Biochemist: The target is an Arm DNA-binding domain-containing protein from Bacteroidota.

Target sequence: MLESSFGLTFFLKVPKKPKKMRFIYFRVTVDGIPKETSTKRKWDIERWNQETGRAIGTKEDARSINNFLESLSNKIANAKTDLISNDITVTTERVSSKNKP

Starting minibinder: MSLEEEIRKLIDDIRDFLSDARNVLDKLSKGEKPSKQEIQDVKSLANEVKDDLILILAMVLGGGGKAKAAALIVEEAKEFLQ

This is the structural model for those sequences.
């Protein structure tokens, strides 16, 4: 059976009043269970690619925000790895205890 | 985030969804054409409501370990955001 997985998506939050500048959010999914929060950064919906979760274009501001999003993506990947490593450590201790006698 | 906070988010997202959906319906009743972005925003809000419900159900019905894992990853990332 295919195991559910880890997901990460960046998206622009729909504002309460119509605006082109929207807050960038990210959503982490663990086995289909989502959790999201704001990056506290804004971007222009007309210069956003929903399929890639990145700003469109090569202008300095687009490159800067995409670099930020890439750095944040790496931080999130590290947080996931730390969680898995901690879980593996707990499992190893349990196996060692069973093998003792 | 607590179950109370997640329920409050759900209610707020439902209100936003209903507000945007009503705007689309009002335009249609007047013979006006809603923009592509207006339609996409209604879809996005519907997805937010769905995601809120999935998380709440996980917290209540025994998927809480996965909800906790997702929350821990988000909280660690938030420290980076400062």
């Amino acid at each position: 059976m295919l195991e559910s997985s880890f997901g990460l998506t960046f998206f622009l939050k729909v504002p309460k009043k119509p605006k082109k500048m929207r807050f960038i959010y990210f959503r982490v999914t663990v086995d289909g269970i989502p959790k999201e929060t704001s990056t506290k950064r804004k971007w222009d919906i007309e210069r956003w690619n929903q399929e890639t979760g990145r700003a469109i274009g090569t202008k300095e501001d687009a490159r800067s925000i995409n670099n930020f999003l890439e750095s944040l993506s790496n931080k999130i990947a590290n947080a996931k790895t730390d969680l898995i490593s901690n879980d593996i450590t707990v499992t190893t201790e349990r196996v060692s205890s069973k093998n003792k006698p | 985030m607590s179950l109370e906070e997640e329920i409050r988010k759900l209610i707020d997202d439902i209100r936003d969804f209903l507000s945007d959906a009503r705007n689309v319906l009002d335009k249609l009743s007047k013979g006006e054409k809603p923009s592509k972005q207006e339609i996409q925003d209604v879809k996005s809000l519907a997805n937010e409501v769905k995601d809120d419900l999935i998380l709440i159900l996980a917290m209540v019905l025994g998927g809480g370990g996965k909800a906790k894992a997702a929350a821990l990853i988000v909280e660690e990332a938030k420290e980076f955001l400062q």

Every structure and binding effect we discuss is computed, not measured. What does the mutant K66A+A70E do?

Structural biologist: It is predicted to bind far more weakly. In the binder's third helix, A66 gives up lysine's salt bridge to target D31. E70 gains a hydrogen bond to the backbone of target K35, but brings a charge beside the hydrophobic V30 and I33. Either change could be responsible.

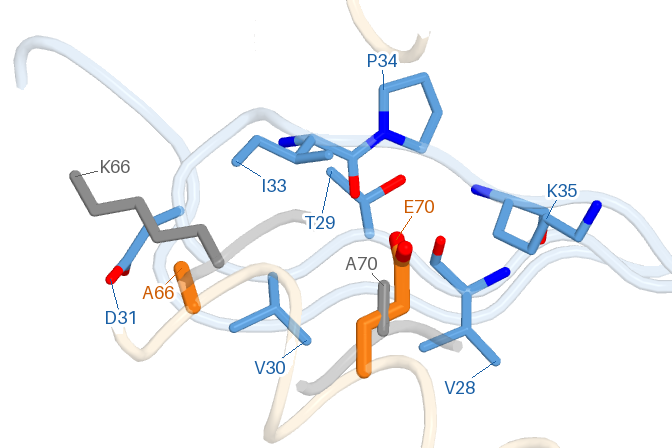
A70E and K66A near target V30, D31, I33 and K35, with old side chains gray, new ones orange and target residues blue. Throughout, dashed lines are the polar contacts of just the one model drawn; some don't hold up in repeat predictions, and the text doesn't count them.

Biochemist: And M1I+D51K?

Structural biologist: The modelled interaction gets weaker. Binder M1 only grazed the target, so the likelier cause is position 51 in the second helix, where a salt bridge to target R27 becomes a meeting of positive charges.

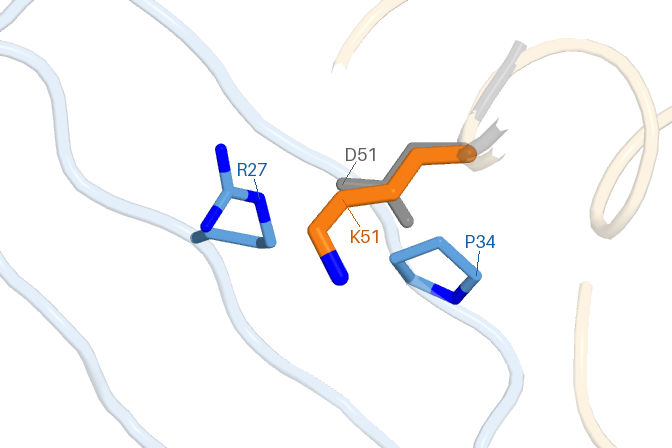
D51K beside target R27 and P34.

Biochemist: What about A70F+V74H?

Structural biologist: That is predicted to impair binding. F70 reaches beyond target V30 to V28, I33 and K35. H74 hydrogen-bonds to target T37 but loses valine's contact with V28. This strand surface may suit smaller side chains.

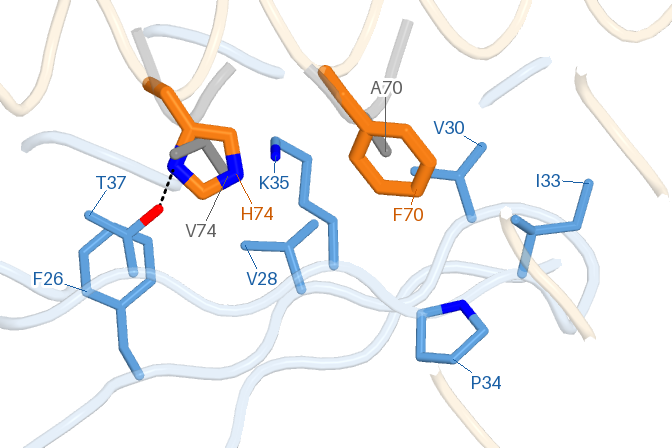
V74H and A70F against target F26, V28, V30, I33, K35 and T37.

Biochemist: How does E6W+K66R fare?

Structural biologist: Predicted binding is much weaker, and the binder has no reliable placement. Tryptophan cannot make the salt bridge that E6, in the first helix, formed with target K35. Arginine keeps the charge at 66, so I suspect E6W more, without proof.

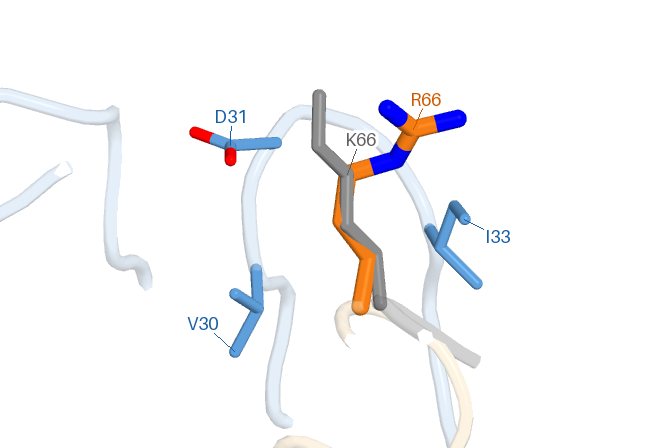
K66R near target V30, D31 and I33.

Biochemist: And E48L+D51N?

Structural biologist: This mutant is predicted to bind more tightly and becomes the working design. Both old second-helix acids formed salt bridges, E48 with target K13 and R27, and D51 with R27, but both also sat near the acidic E36. Now L48 lies against target F11 and K13, while N51 hydrogen-bonds to E36. Less repulsion and added hydrophobic contact plausibly outweigh the lost bridges.

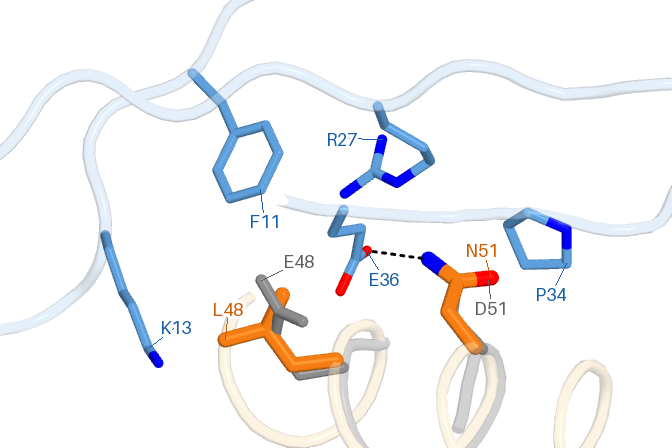
E48L and D51N with target F11, K13, R27, P34 and E36.

Biochemist: On that background, what does S44E+A77D do?

Structural biologist: The modelled interaction weakens sharply, leaving no trustworthy arrangement. Binder S44 merely brushed target V14, but A77, in the third helix, nestled against target F26 and I76. Burying an acid there would probably be costly.

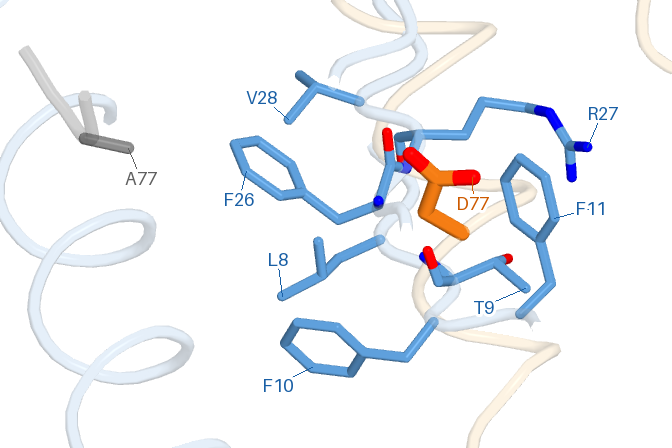
A77D, laid onto the earlier design's pose, near target F10, F26 and V28.

Biochemist: And L48E+L81T?

Structural biologist: Predicted binding is about the same, so the working design stays. E48 regains its bridge to target R27, along with its closeness to E36, and binder N51 loses its hydrogen bond. Near the binder's end, T81 lets go of target F68 but keeps T39 and L72 and adds a backbone hydrogen bond to R41. Gains and losses may cancel.

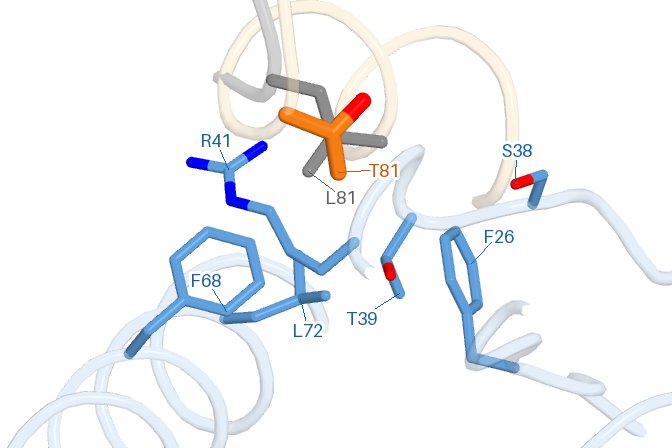
L81T among target T39, R41, F68 and L72.

Biochemist: What happens with E6A+I54V?

Structural biologist: It is predicted to impair binding severely. A6 loses the salt bridge to target K35, and the shorter V54, in the second helix, still touches target P34 but no longer I33. Either loss could matter.

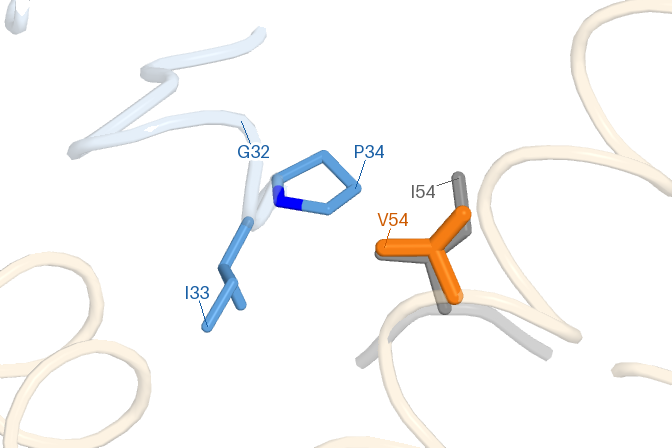
I54V beside target G32, I33 and P34.

Biochemist: And D52A+A77L?

Structural biologist: The mutant is predicted to bind far more weakly, with no dependable pose. Removing binder D52 should ease repulsion from target E36, so suspicion falls on leucine being too large for alanine's place by target F26 and I76.

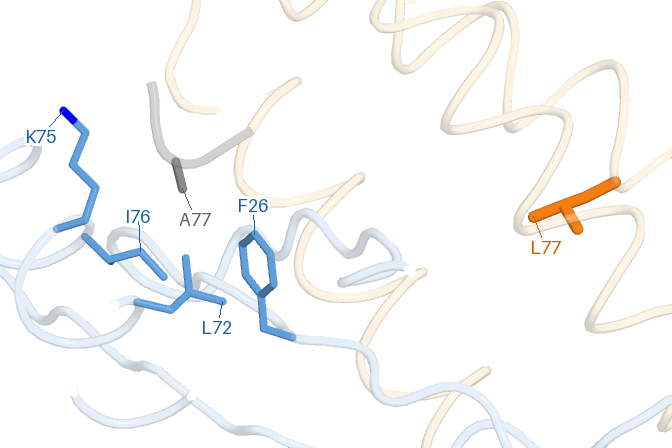
A77L, laid onto the earlier design's pose, near target F26, L72, K75 and I76.

Biochemist: How about N51I+K66L?

Structural biologist: The modelled interaction gets much weaker, and where the binder sits is uncertain. These hydrophobic side chains can make neither N51's hydrogen bond to target E36 nor K66's bridge to target D31, though I cannot apportion the effect.

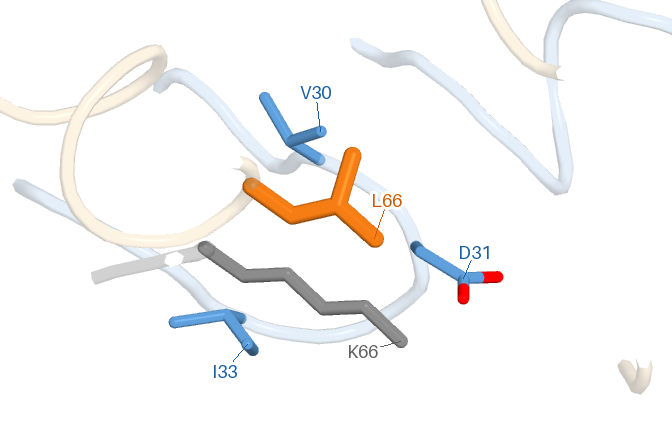
K66L near target V30, D31 and I33.

Biochemist: And D13T+A77L?

Structural biologist: Predicted binding drops steeply. T13, in the binder's first helix, loses the salt bridge to target K13. L77 leaves target F26 and leans on the helix bearing L72, K75 and I76, while binder V74 loses target V28. That fits crowding at 77, although leucine never appears there as the only change.

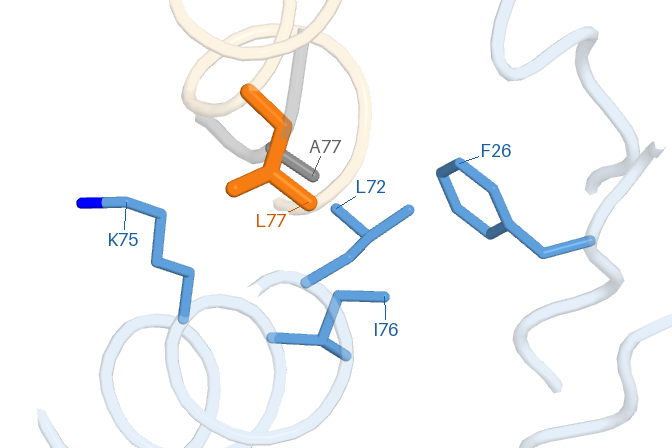
A77L with target F26, L72, K75 and I76.

Biochemist: What does L55P+V74L do?

Structural biologist: It is predicted to bind more weakly. L74 keeps valine's contacts and adds target E36, and P55 touches target P34 as well as K35. But proline may distort the binder's second helix, and A58, further along it, loses target I33.

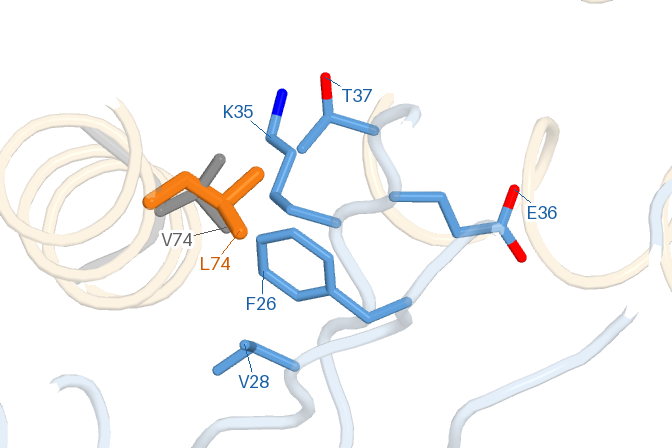
V74L against target F26, V28, K35, E36 and T37.

Biochemist: And D20H+K66P?

Structural biologist: The modelled interaction gets stronger, and this becomes the working design. In the first helix, D20 scarcely reached target V14, whereas H20 rests against it and hydrogen-bonds to the backbone of P15 and K16. P66 gives up the bridge to target D31 but touches V30 as well as D31 and I33. Proline is usually easier to accommodate near a helix's start, as here. Neither change can claim the gain alone.

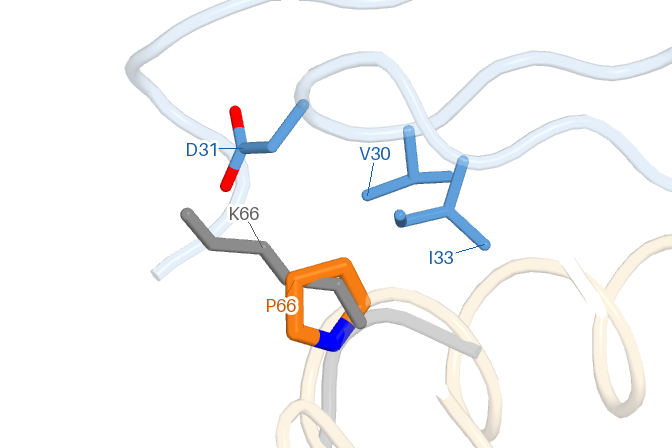
K66P against target V30, D31 and I33.

Biochemist: From there, what about D16N+L81I?

Structural biologist: Predicted binding hardly moves, so neither change is kept. In the first helix, N16 trades a salt bridge with target K16 for a hydrogen bond to the backbone of V14. I81 stays against target T39 and L72, exchanging F68 for F26 and K40. Both look like even trades.

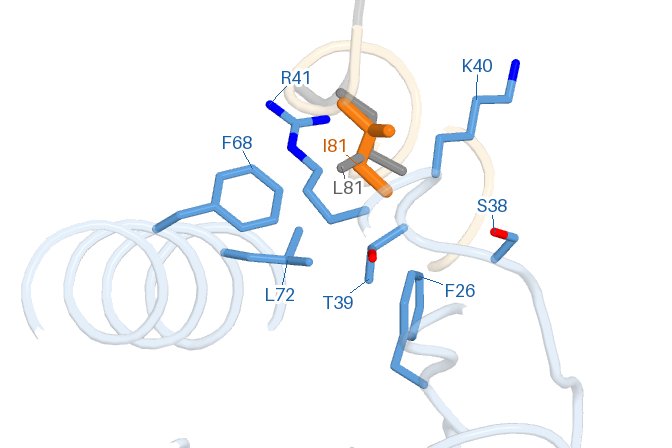
L81I among target F26, T39, K40, F68 and L72.

Biochemist: And L48S+L55F?

Structural biologist: The modelled interaction is essentially unchanged, and the working design stands. S48 gives up target F11 but hydrogen-bonds to K13 and E36, while F55 lies along target K35 as leucine did. Polar contacts can apparently substitute at 48.

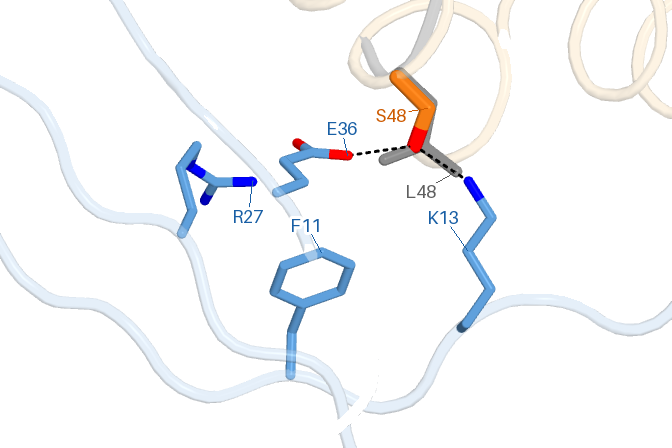
S48 in place of L48, near target F11, K13, R27 and E36.

Biochemist: How does D16N+A71L compare?

Structural biologist: It is predicted to bind about as well, and is not adopted. N16 again bonds to the backbone of target V14. L71, in the third helix, makes fuller contact with target K35 than alanine did, with no evident net benefit.

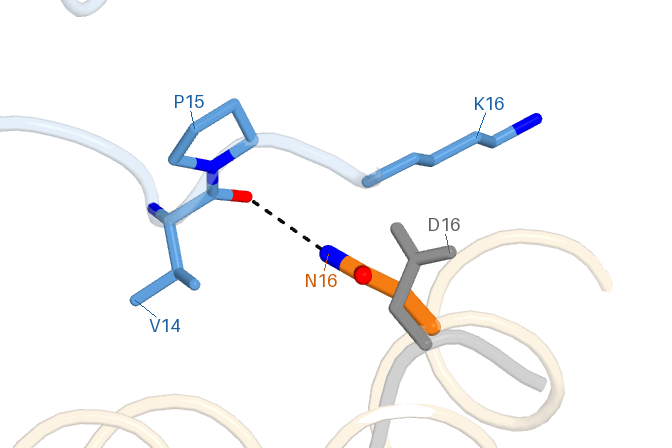
D16N beside target V14, P15 and K16.

Biochemist: And K78D+L81K?

Structural biologist: That pair is predicted to impair binding. In the third helix, D78 loses lysine's contact with target T37. K81 makes a backbone hydrogen bond to target K40 but abandons T39, F68 and L72, probably because a charged side chain suits that largely hydrophobic patch poorly.

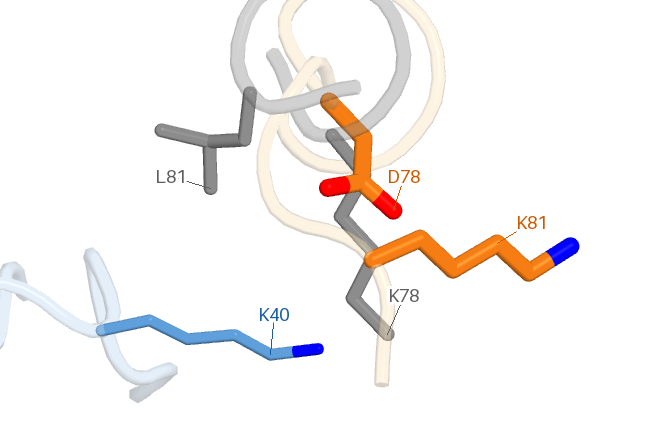
L81K and K78D near target K40, with the old binder laid onto the new pose.

Biochemist: What about D16N+A69S?

Structural biologist: There is no appreciable change in predicted binding, so the working design holds. N16 repeats its bond to the backbone of target V14, and S69, in the third helix, touches target V30 just as alanine did. The salt bridge from binder position 16 seems replaceable.

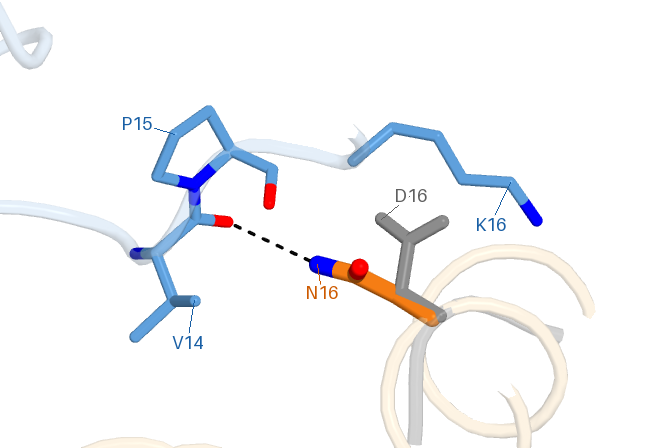
D16N next to target V14, P15 and K16.

Biochemist: And A70E+L81A?

Structural biologist: The modelled interaction gets weaker. E70 again bonds to the backbone of target K35 amid hydrophobic residues, and binder A69 loses target V30, perhaps through crowding. A81 makes a backbone hydrogen bond to target R41 but no longer reaches T39, F68 or L72.

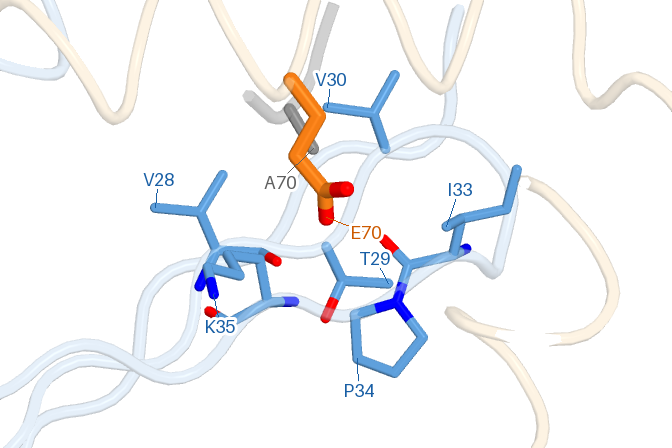
A70E among target V28, V30, I33, P34 and K35.

Biochemist: Which design comes out best overall?

Structural biologist: The one carrying D20H+E48L+D51N+K66P. It is predicted to bind far more tightly than the start, with a confidently modelled interface.

Final sequence: MSLEEEIRKLIDDIRDFLSHARNVLDKLSKGEKPSKQEIQDVKSLANLVKNDLILILAMVLGGGGPAKAAALIVEEAKEFLQ

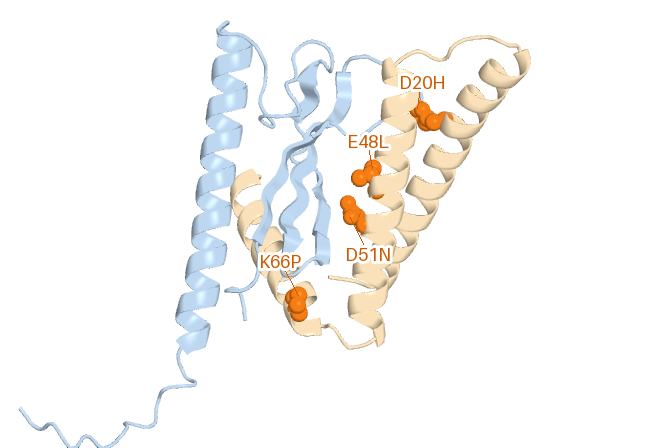
The whole final complex, with the target pale blue, the binder pale orange and side chains that differ from the start as orange spheres.

Biochemist: So what does this target want from a binder?

Structural biologist: The predictions favor a hydrophobic third helix fitted between the target's strands and helix. Binder I73 meets target F6, V28, A79 and L83, V74 meets F26 and V28, and F80 meets F68 and L72. They favor alanine at 70 and 77, and a branched, uncharged side chain at 81 that reaches target T39 and L72.

In the second helix, they favor I54 against target I33 and P34, and neutral residues near target E36, with asparagine at 51 and some latitude at 48. At the edges, the best design pairs binder E6 with target K35 and D13 with K13, sets H20 against the V14 to K16 loop, and puts P66 by V30 and I33.

They argue against bulk or charge at 70 and 77, larger residues at 74, lysine at 51 facing target R27, lysine or alanine at 81, proline at 55 and removing E6. Since the changes come in pairs, each preference remains an inference.